Side-chain swaps in a nanobody against a CSD domain-containing protein

The target is a CSD domain-containing protein: MIKGTCKWFNATKGYGFIAVEGEDDVFVHISEVQKCGITLEEGAVVTFEKQVGNNGKQSACNLALAE

The starting nanobody, numbered sequentially along its chain, is: EVQLVESGGGVVQPGGSLRLSCAASGFALEDYDMYWYRQAAGIERELIASITPSGSHYYVKSVKGRFTISRDNSENTMYLQMNSLRAEDTGLYYCAKIEIKRSSSGRSSTYVIIYWGQGTLVTVSS

Computed backbone of the complex, before any changes:
């Protein structure tokens, strides 16, 4: 379980990024946001896990708001 | 060398069906988040459906229950089955793939490159 902060999310494009202290930004796909049932906005603190995603790069899964 | 070729668009009556195809080359489609967007006249291109490498789907509210995204990894092709078509579904339909890139100098420079097909036109009219 990893804690991060939403850097930005664009629902019209269908993706965004989560900033993680000391690591590369983590990609998040709109399907994970929909599963969580939230509106993901800049500055939102979230918890998540990493999965293998786009081009073998890690992306977020099991997303939840931390606060 | 990355190519996306959409096909299957046409003119249909309301209530009709179409199946769009997006043939990919230069990459393995199953390894990427793949998207269908549409563009109606006077409107920005909008996401309508997406599929992830793990097989998760997303549909915008206006098409959920009517459209089905799928892929055939052996043919490296993504599909959009469109049922119960309405006049408001008229538009130019694009498939898209994104690439996540970082600048050579650091992690803080993450950016996205979008690869588009040329689009296939869907017209729903009585």
């Amino acid at each position: 379980m990893i804690k991060g902060t939403c850097k930005w999310f664009n629902a019209t494009k269908g993706y965004g990024f989560i900033a993680v202290e000391g690591e590369d930004d983590v990609f998040v796909h709109i399907s994970e946001v929909q599963k969580c049932g939230i509106t993901l906005e800049e500055g939102a603190v979230v918890t998540f896990e990493k999965q293998v995603g786009n081009n073998g790069k890690q992306s977020a899964c099991n997303l939840a708001l931390a606060e | 060398e990355v190519q996306l070729v959409e096909s299957g668009g046409g003119v249909v009556q309301p209530g009709g069906s179409l199946r769009l195809s997006c043939a990919a080359s230069g990459f393995a489609l199953e390894d990427y988040d793949m998207y269908w967007y549409r563009q109606a006249a006077g409107i920005e291109r909008e996401l309508i459906a997406s599929i992830t490498p793990s097989g998760s789907h997303y549909y915008v509210k206006s098409v959920k229950g009517r459209f089905t995204i799928s892929r055939d990894n052996s043919e490296n092709t993504m599909y959009l089955q469109m049922n119960s078509l309405r006049a408001e579904d008229t538009g130019l339909y694009y498939c898209a793939k994104i690439e996540i890139k970082r600048s050579s100098s650091g992690r803080s420079s993450t950016y996205v490159i979008i690869y588009w097909g040329q689009g296939t036109l869907v017209t729903v009219s009585s």

All structures and outcomes here come from computation, not from experiment.

Is complex formation favoured or disfavoured by S108R and I114E? In the binder's CDR3 loop, Ser108 only grazes target Lys7, and Ile114 target Tyr15. Formation is predicted to be favoured, and both swaps are kept. Arg108 rests against target Asp24, while Glu114 forms a salt bridge with target Lys13 and a hydrogen bond with Tyr15. Each new charge meets an opposite one, which probably helps, though neither swap can be credited alone.

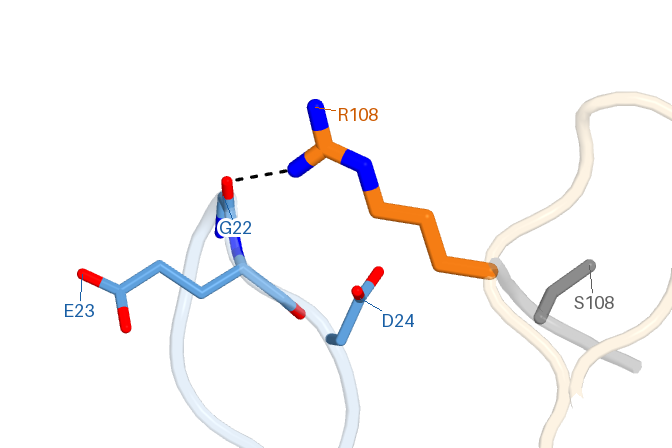
S108R near target Gly22, Glu23 and Asp24, with the old side chain gray, the new one orange and target residues blue. The close-ups each come from a single predicted structure, whose polar contacts are dashed; the text goes by what most predictions agree on, which may be fewer bonds.

How would modelled affinity change if the best design so far carried T52V, Y58W, Y59H and I98Q? Binder Thr52 touches target His29, Tyr58 covers target Ile30, Ser31 and Gln34, Tyr59 has a backbone hydrogen bond with Gln34, and Ile98 meets target Tyr15, Phe27 and Asn54. Predicted affinity is far lower. No reliable pose emerges, so crowding by tryptophan or a polar glutamine against aromatic rings are only possible causes.

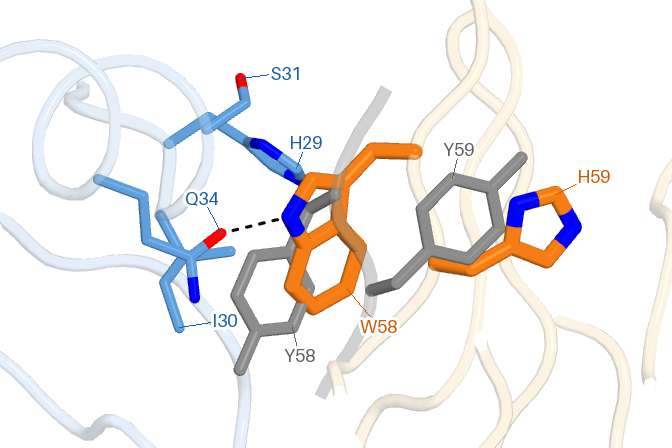
Y58W and Y59H beside target His29, Ile30, Ser31 and Gln34.

Which is predicted to bind more tightly, the best design so far or its D33E, Y58F mutant? Binder Asp33 lies against target His29 and Asn54, and Tyr58 against the target helix bearing Ile30. The existing design comes out ahead, by a wide predicted margin. Phe58 still covers the helix, but Glu33 hydrogen-bonds to His29 and leaves Asn54, and binder Ile98 loses target Phe27 and Asn54. The longer acid may disturb the neighbouring fit.

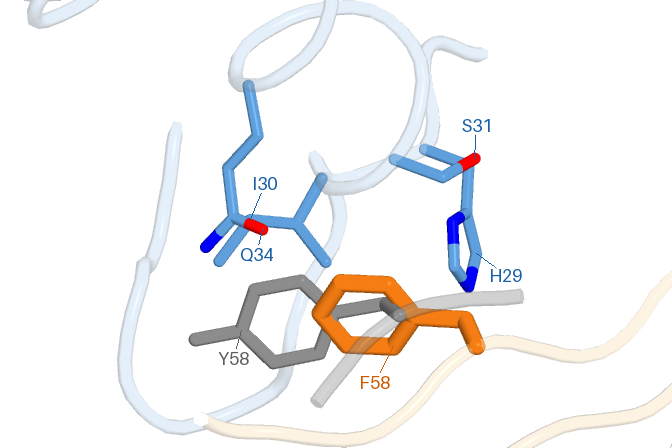
Y58F beside target His29, Ile30, Ser31 and Gln34.

Do D31N, D33Y, H57I and Y58F together favour the complex? Binder Asp31 pairs backbones with target Asn55, Asp33 touches target His29 and Asn54, and His57 skims the helix that Tyr58 covers. The swaps are predicted to favour it, and all four are carried forward. Tyr33 reaches target Phe27, His29 and Gly53 and hydrogen-bonds to target Gln51 and Ser59. Asn31 keeps the backbone pairing, Phe58 stays on the helix, and Ile57 makes no lasting contact. The ring at 33 may help, and Y58F is evidently tolerable in this company.

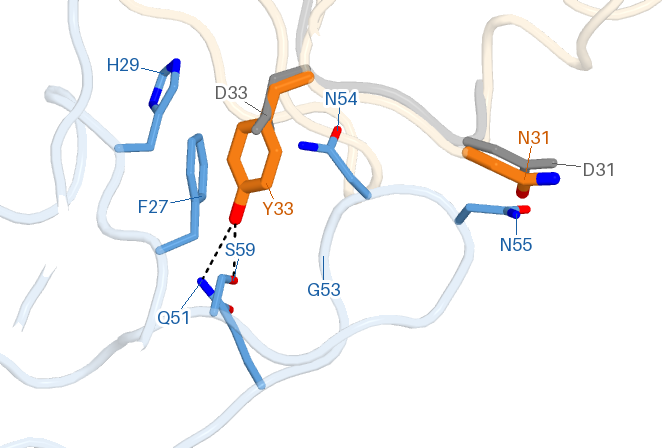
D33Y and D31N with target Phe27, His29, Gln51, Asn54, Asn55 and Ser59.

Imagine adding N31S, F58V and E114L: how would predicted affinity compare? Binder Asn31 pairs with target Asn55, Phe58 touches target Ile30 and Gln34, and Glu114 bonds to target Lys13 and Tyr15. Computed affinity falls below that of the best design so far. Ser31 keeps the backbone bond and Val58 still reaches the helix, but Leu114 merely brushes Tyr15. Losing the salt bridge and hydrogen bond is a plausible cost.

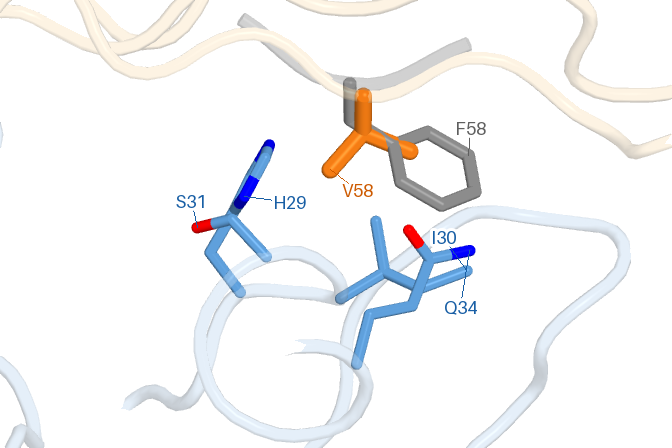
F58V beside target His29, Ile30, Ser31 and Gln34.

Is a mutant with N31D, Y33N and T110G expected to bind more tightly than the best design so far? Binder Asn31 pairs with target Asn55, Tyr33 spreads over the target patch around His29, and Thr110 touches target Phe17 and Asp25. The two designs look equivalent in prediction, so the swaps are not kept. Asn33 touches His29 and Asn54, Asp31 and Gly110 make backbone bonds, and binder Tyr32, Thr52 and Ser56 gain contacts that may offset the missing ring.

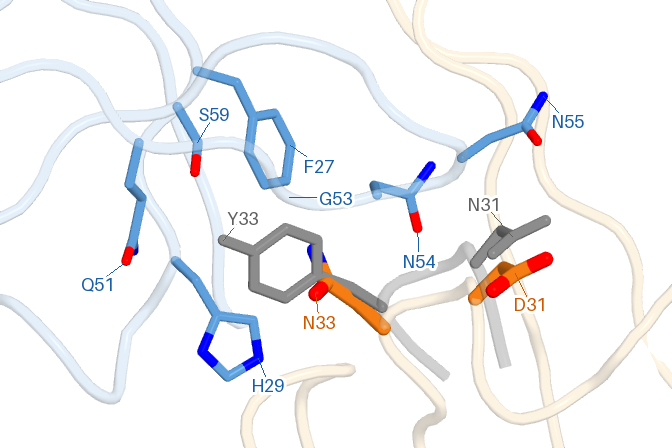
Y33N and N31D with target Phe27, His29, Gln51, Asn54, Asn55 and Ser59.

Is the complex helped or hindered by F58L, R102S and E114D? Binder Phe58 sits on the target helix, while Arg102 and Glu114 form salt bridges with target Asp24 and Lys13 respectively. Formation is predicted to be strongly disfavoured. Leu58 retains the helix, but Ser102 hardly reaches Asp24 and Asp114 has no stable partner. Losing both bridges probably matters: aspartate keeps the charge but seems too short for position 114.

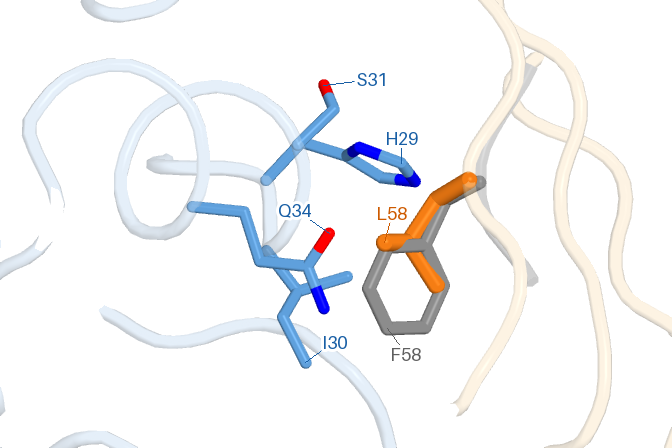
F58L beside target His29, Ile30, Ser31 and Gln34.

What happens to computed affinity with Y32F, Y33E and Y35G? In the binder's CDR1 loop, Tyr32 lies on target Asn54 and Asn55, Tyr33 on the patch around target His29, and Tyr35 on target Tyr15 and His29. Modelled affinity is far below that of the best design so far. The mutant cannot be placed with confidence, so its contacts are unknown, but removing two aromatic rings plausibly strips away much of this loop's packing surface.

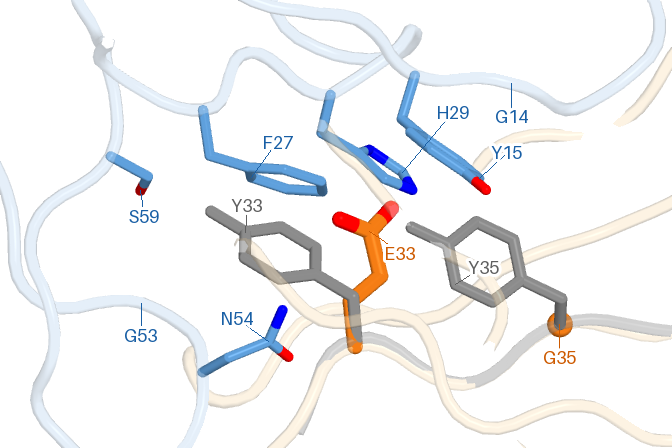
Y33E and Y35G laid onto the earlier design's pose, near target Tyr15, Phe27, His29 and Asn54.

Compare the N31T, S50H, S56W, I100W mutant with the best design so far: which is expected to hold the target better? Binder Asn31 bonds to target Asn55 and Ser50 to target His29, Ser56 skims target Lys35, and Ile100 nestles against target Phe17 and Phe27. The existing design is predicted to bind far more tightly. The mutant has no dependable pose, though three much bulkier side chains suggest overcrowding.

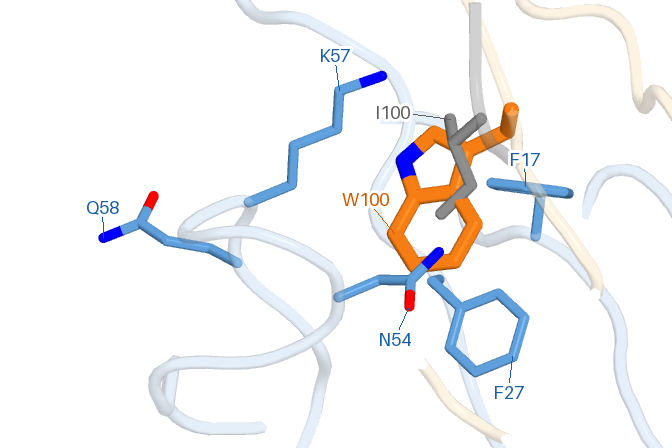
I100W among target Phe17, Phe27, Asn54, Lys57 and Gln58.

Is complex formation favoured by Y32L and Y59A? Binder Tyr32 rests on target Asn54 and Asn55, while Tyr59 now only grazes target Gln34. Formation is computed to be disfavoured relative to the best design so far. Leu32 touches only Asn54, Ala59 has no steady contact, and binder Asn31 loses its backbone bond to Asn55. The tyrosine at 32 may help hold these two loops together.

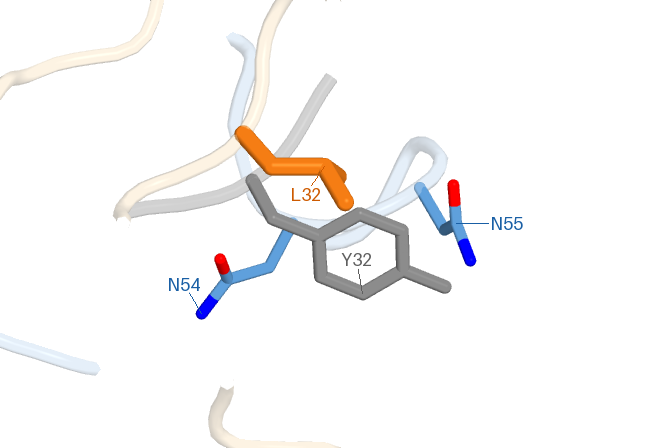
Y32L beside target Asn54 and Asn55.

How would a version differing only by Y33D, P53A and T110S compare in modelled affinity? Binder Tyr33 contacts target Phe27, His29, Gln51, Gly53, Asn54 and Ser59, Pro53 touches target Gly53, and Thr110 meets target Phe17 and Asp25. Predicted affinity is higher, and this becomes the best design so far. Asp33 touches His29 and Asn54, Ala53 makes only glancing contact, and Ser110 keeps both partners. Binder Tyr32 and Ile98 regain hydrogen bonds to target Asn55 and Asn54, and Thr52 returns to His29. Smaller side chains may let their neighbours settle closer.

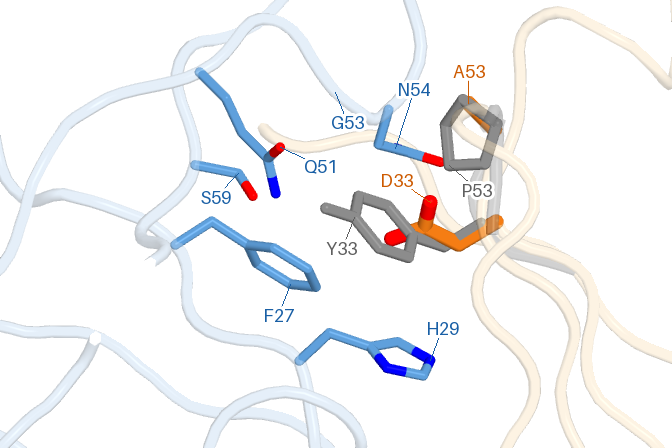
Y33D and P53A with target Phe27, His29, Gln51, Gly53, Asn54 and Ser59.

Which is predicted to be the tighter binder, the best design so far or a mutant with Y32N, Y35S and S56T? Binder Tyr32 hydrogen-bonds to target Asn55, Tyr35 lies on target Tyr15 and His29, and Ser56 skims the target helix. The existing design is expected to be much tighter. Asn32 scarcely reaches Asn55, Ser35 loses steady contact, and Thr56 stays peripheral. Binder Asp33 and Leu47 also lose contacts, suggesting that the tyrosines support the surrounding interface.

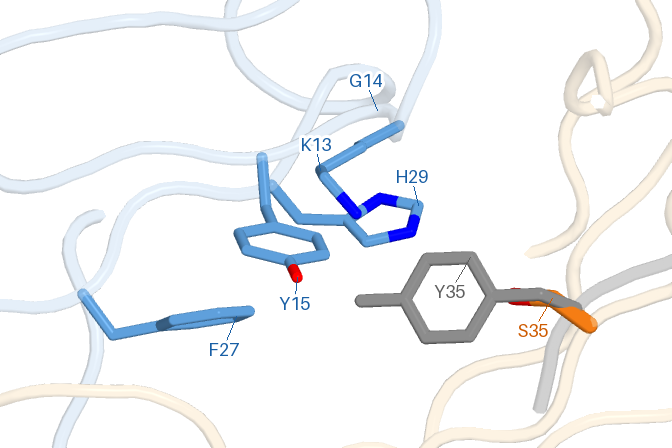
Y35S near target Lys13, Gly14, Tyr15, Phe27 and His29.

Do Y35F, I100L, V112I and E114K favour or disfavour the complex? Binder Tyr35, Ile100 and Val112 between them cover target Tyr15, Phe17, Phe27 and His29, and Glu114 pairs with target Lys13. The swaps are predicted to disfavour it. Phe35, Leu100 and Ile112 preserve the packing on those rings, and Lys114 still hydrogen-bonds to Tyr15, but the salt bridge is gone. A positive charge near Lys13 is the likeliest liability.

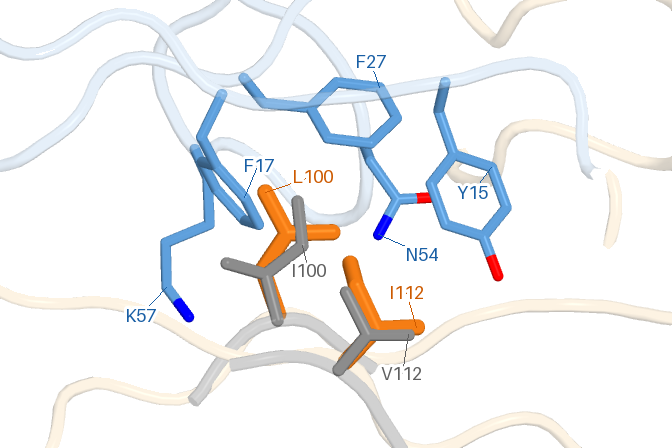
I100L and V112I with target Tyr15, Phe17, Phe27, Asn54 and Lys57.

Suppose the best design so far gains D33W and E99N: where does its computed affinity go? Binder Asp33 touches target His29 and Asn54, and Glu99 hydrogen-bonds to target Asn55. Predicted affinity drops steeply. Trp33 adds contacts with target Phe27, Gly53 and Ser59, while Asn99 loses the hydrogen bond. That loss or the bulk of tryptophan may contribute, but the contacts do not explain so large a drop.

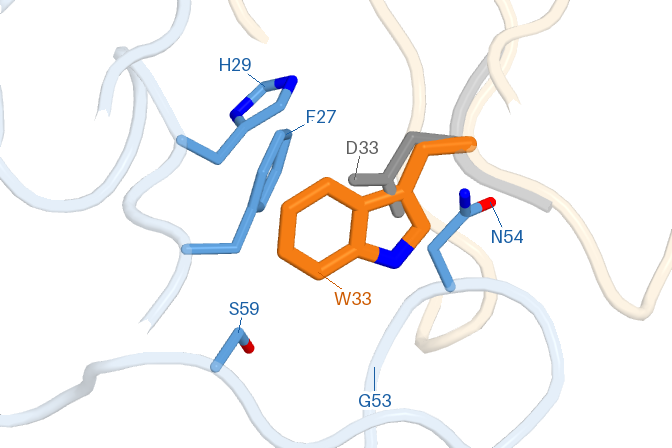
D33W among target Phe27, His29, Gly53, Asn54 and Ser59.

Which is expected to bind more tightly, the I98L, V112A, E114L mutant or the best design so far? Binder Ile98 lies on target Tyr15 and Phe27, Val112 on Tyr15 and Phe17, and Glu114 bonds to target Lys13 and Tyr15. The prediction goes to the existing design. Leu98 and Ala112 keep their partners, but Leu114 only leans on Tyr15, and binder Asp33 and Glu99 lose contacts. The missing polar bonds probably count, perhaps alongside thinner packing from alanine.

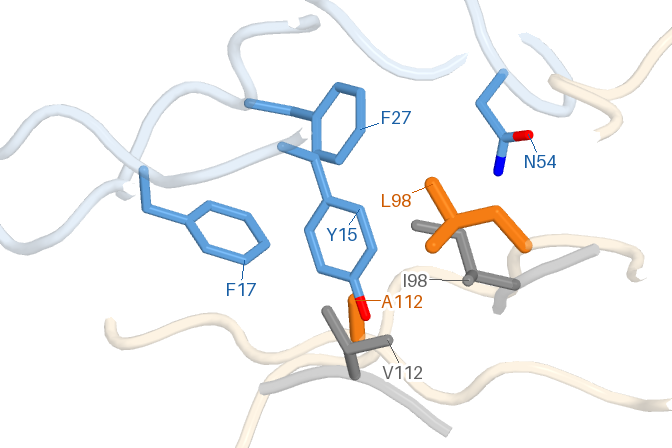
I98L and V112A with target Tyr15, Phe17, Phe27 and Asn54.

Is formation of the complex favoured or disfavoured by Y32R, S56T, I98L and I100T? Binder Tyr32 bonds to target Asn55, Ser56 skims the helix, and Ile98 and Ile100 together cover target Tyr15, Phe17 and Phe27. Formation is modelled as disfavoured. Arg32, Thr56 and Leu98 keep the earlier contacts, but Thr100 loses Phe27, and binder Asp33, Leu47 and Glu99 also lose contacts. A smaller, polar residue probably suits this aromatic surface less well.

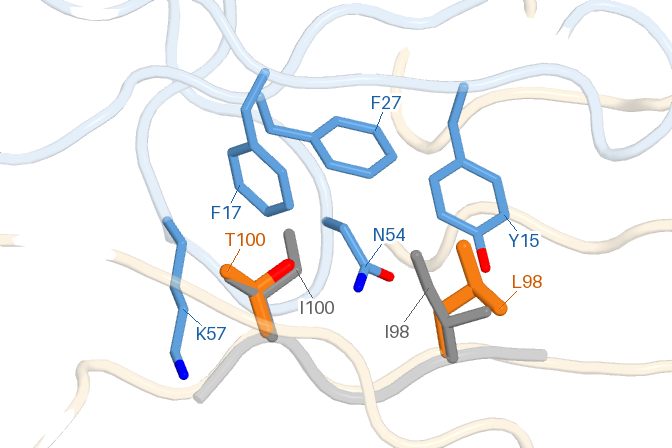
I100T and I98L with target Tyr15, Phe17, Phe27, Asn54 and Lys57.

The best design overall carries D31N, P53A, H57I, Y58F, S108R, T110S and I114E, with position 33 back at aspartate. It is predicted to bind far better than the start, with a confidently modelled interface.

Its sequence is: EVQLVESGGGVVQPGGSLRLSCAASGFALENYDMYWYRQAAGIERELIASITASGSIFYVKSVKGRFTISRDNSENTMYLQMNSLRAEDTGLYYCAKIEIKRSSSGRRSSYVIEYWGQGTLVTVSS

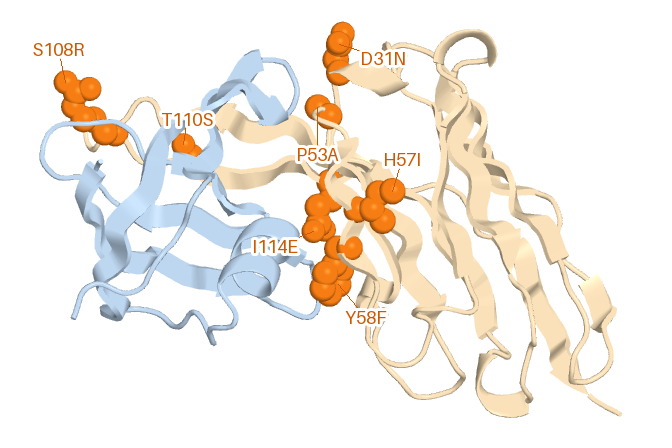
The whole final complex, with the target pale blue, the binder pale orange and side chains that differ from the start as orange spheres.

The predictions favour a binder that covers the target's aromatic strands with hydrophobic side chains and matches the charges around them. Binder Ile98, Ile100 and Val112 cover target Tyr15, Phe17 and Phe27, with an aromatic ring at binder position 35 against Tyr15 and His29. Glu114 supplies an acid long enough to reach target Lys13, while Arg102 and Arg108 pair with target Asp24. Binder Phe58 lies on the target helix, the small Ser50 and Thr52 meet His29, and Asn31, Tyr32 and Glu99 hold target Asn55. Framework Tyr37 and Leu47 bond to the target backbone at Lys13 and Thr12.

Binder position 33 accepts aspartate, asparagine or tyrosine, whereas mutants with glutamate or tryptophan there are predicted to fare far worse. The predictions also argue against shrinking binder Tyr32 or Tyr35, replacing Glu114, putting polar residues at 98 or 100, or loading 50, 56 and 100 with bulky rings. Because every mutant combines swaps, these preferences for individual positions remain inferences.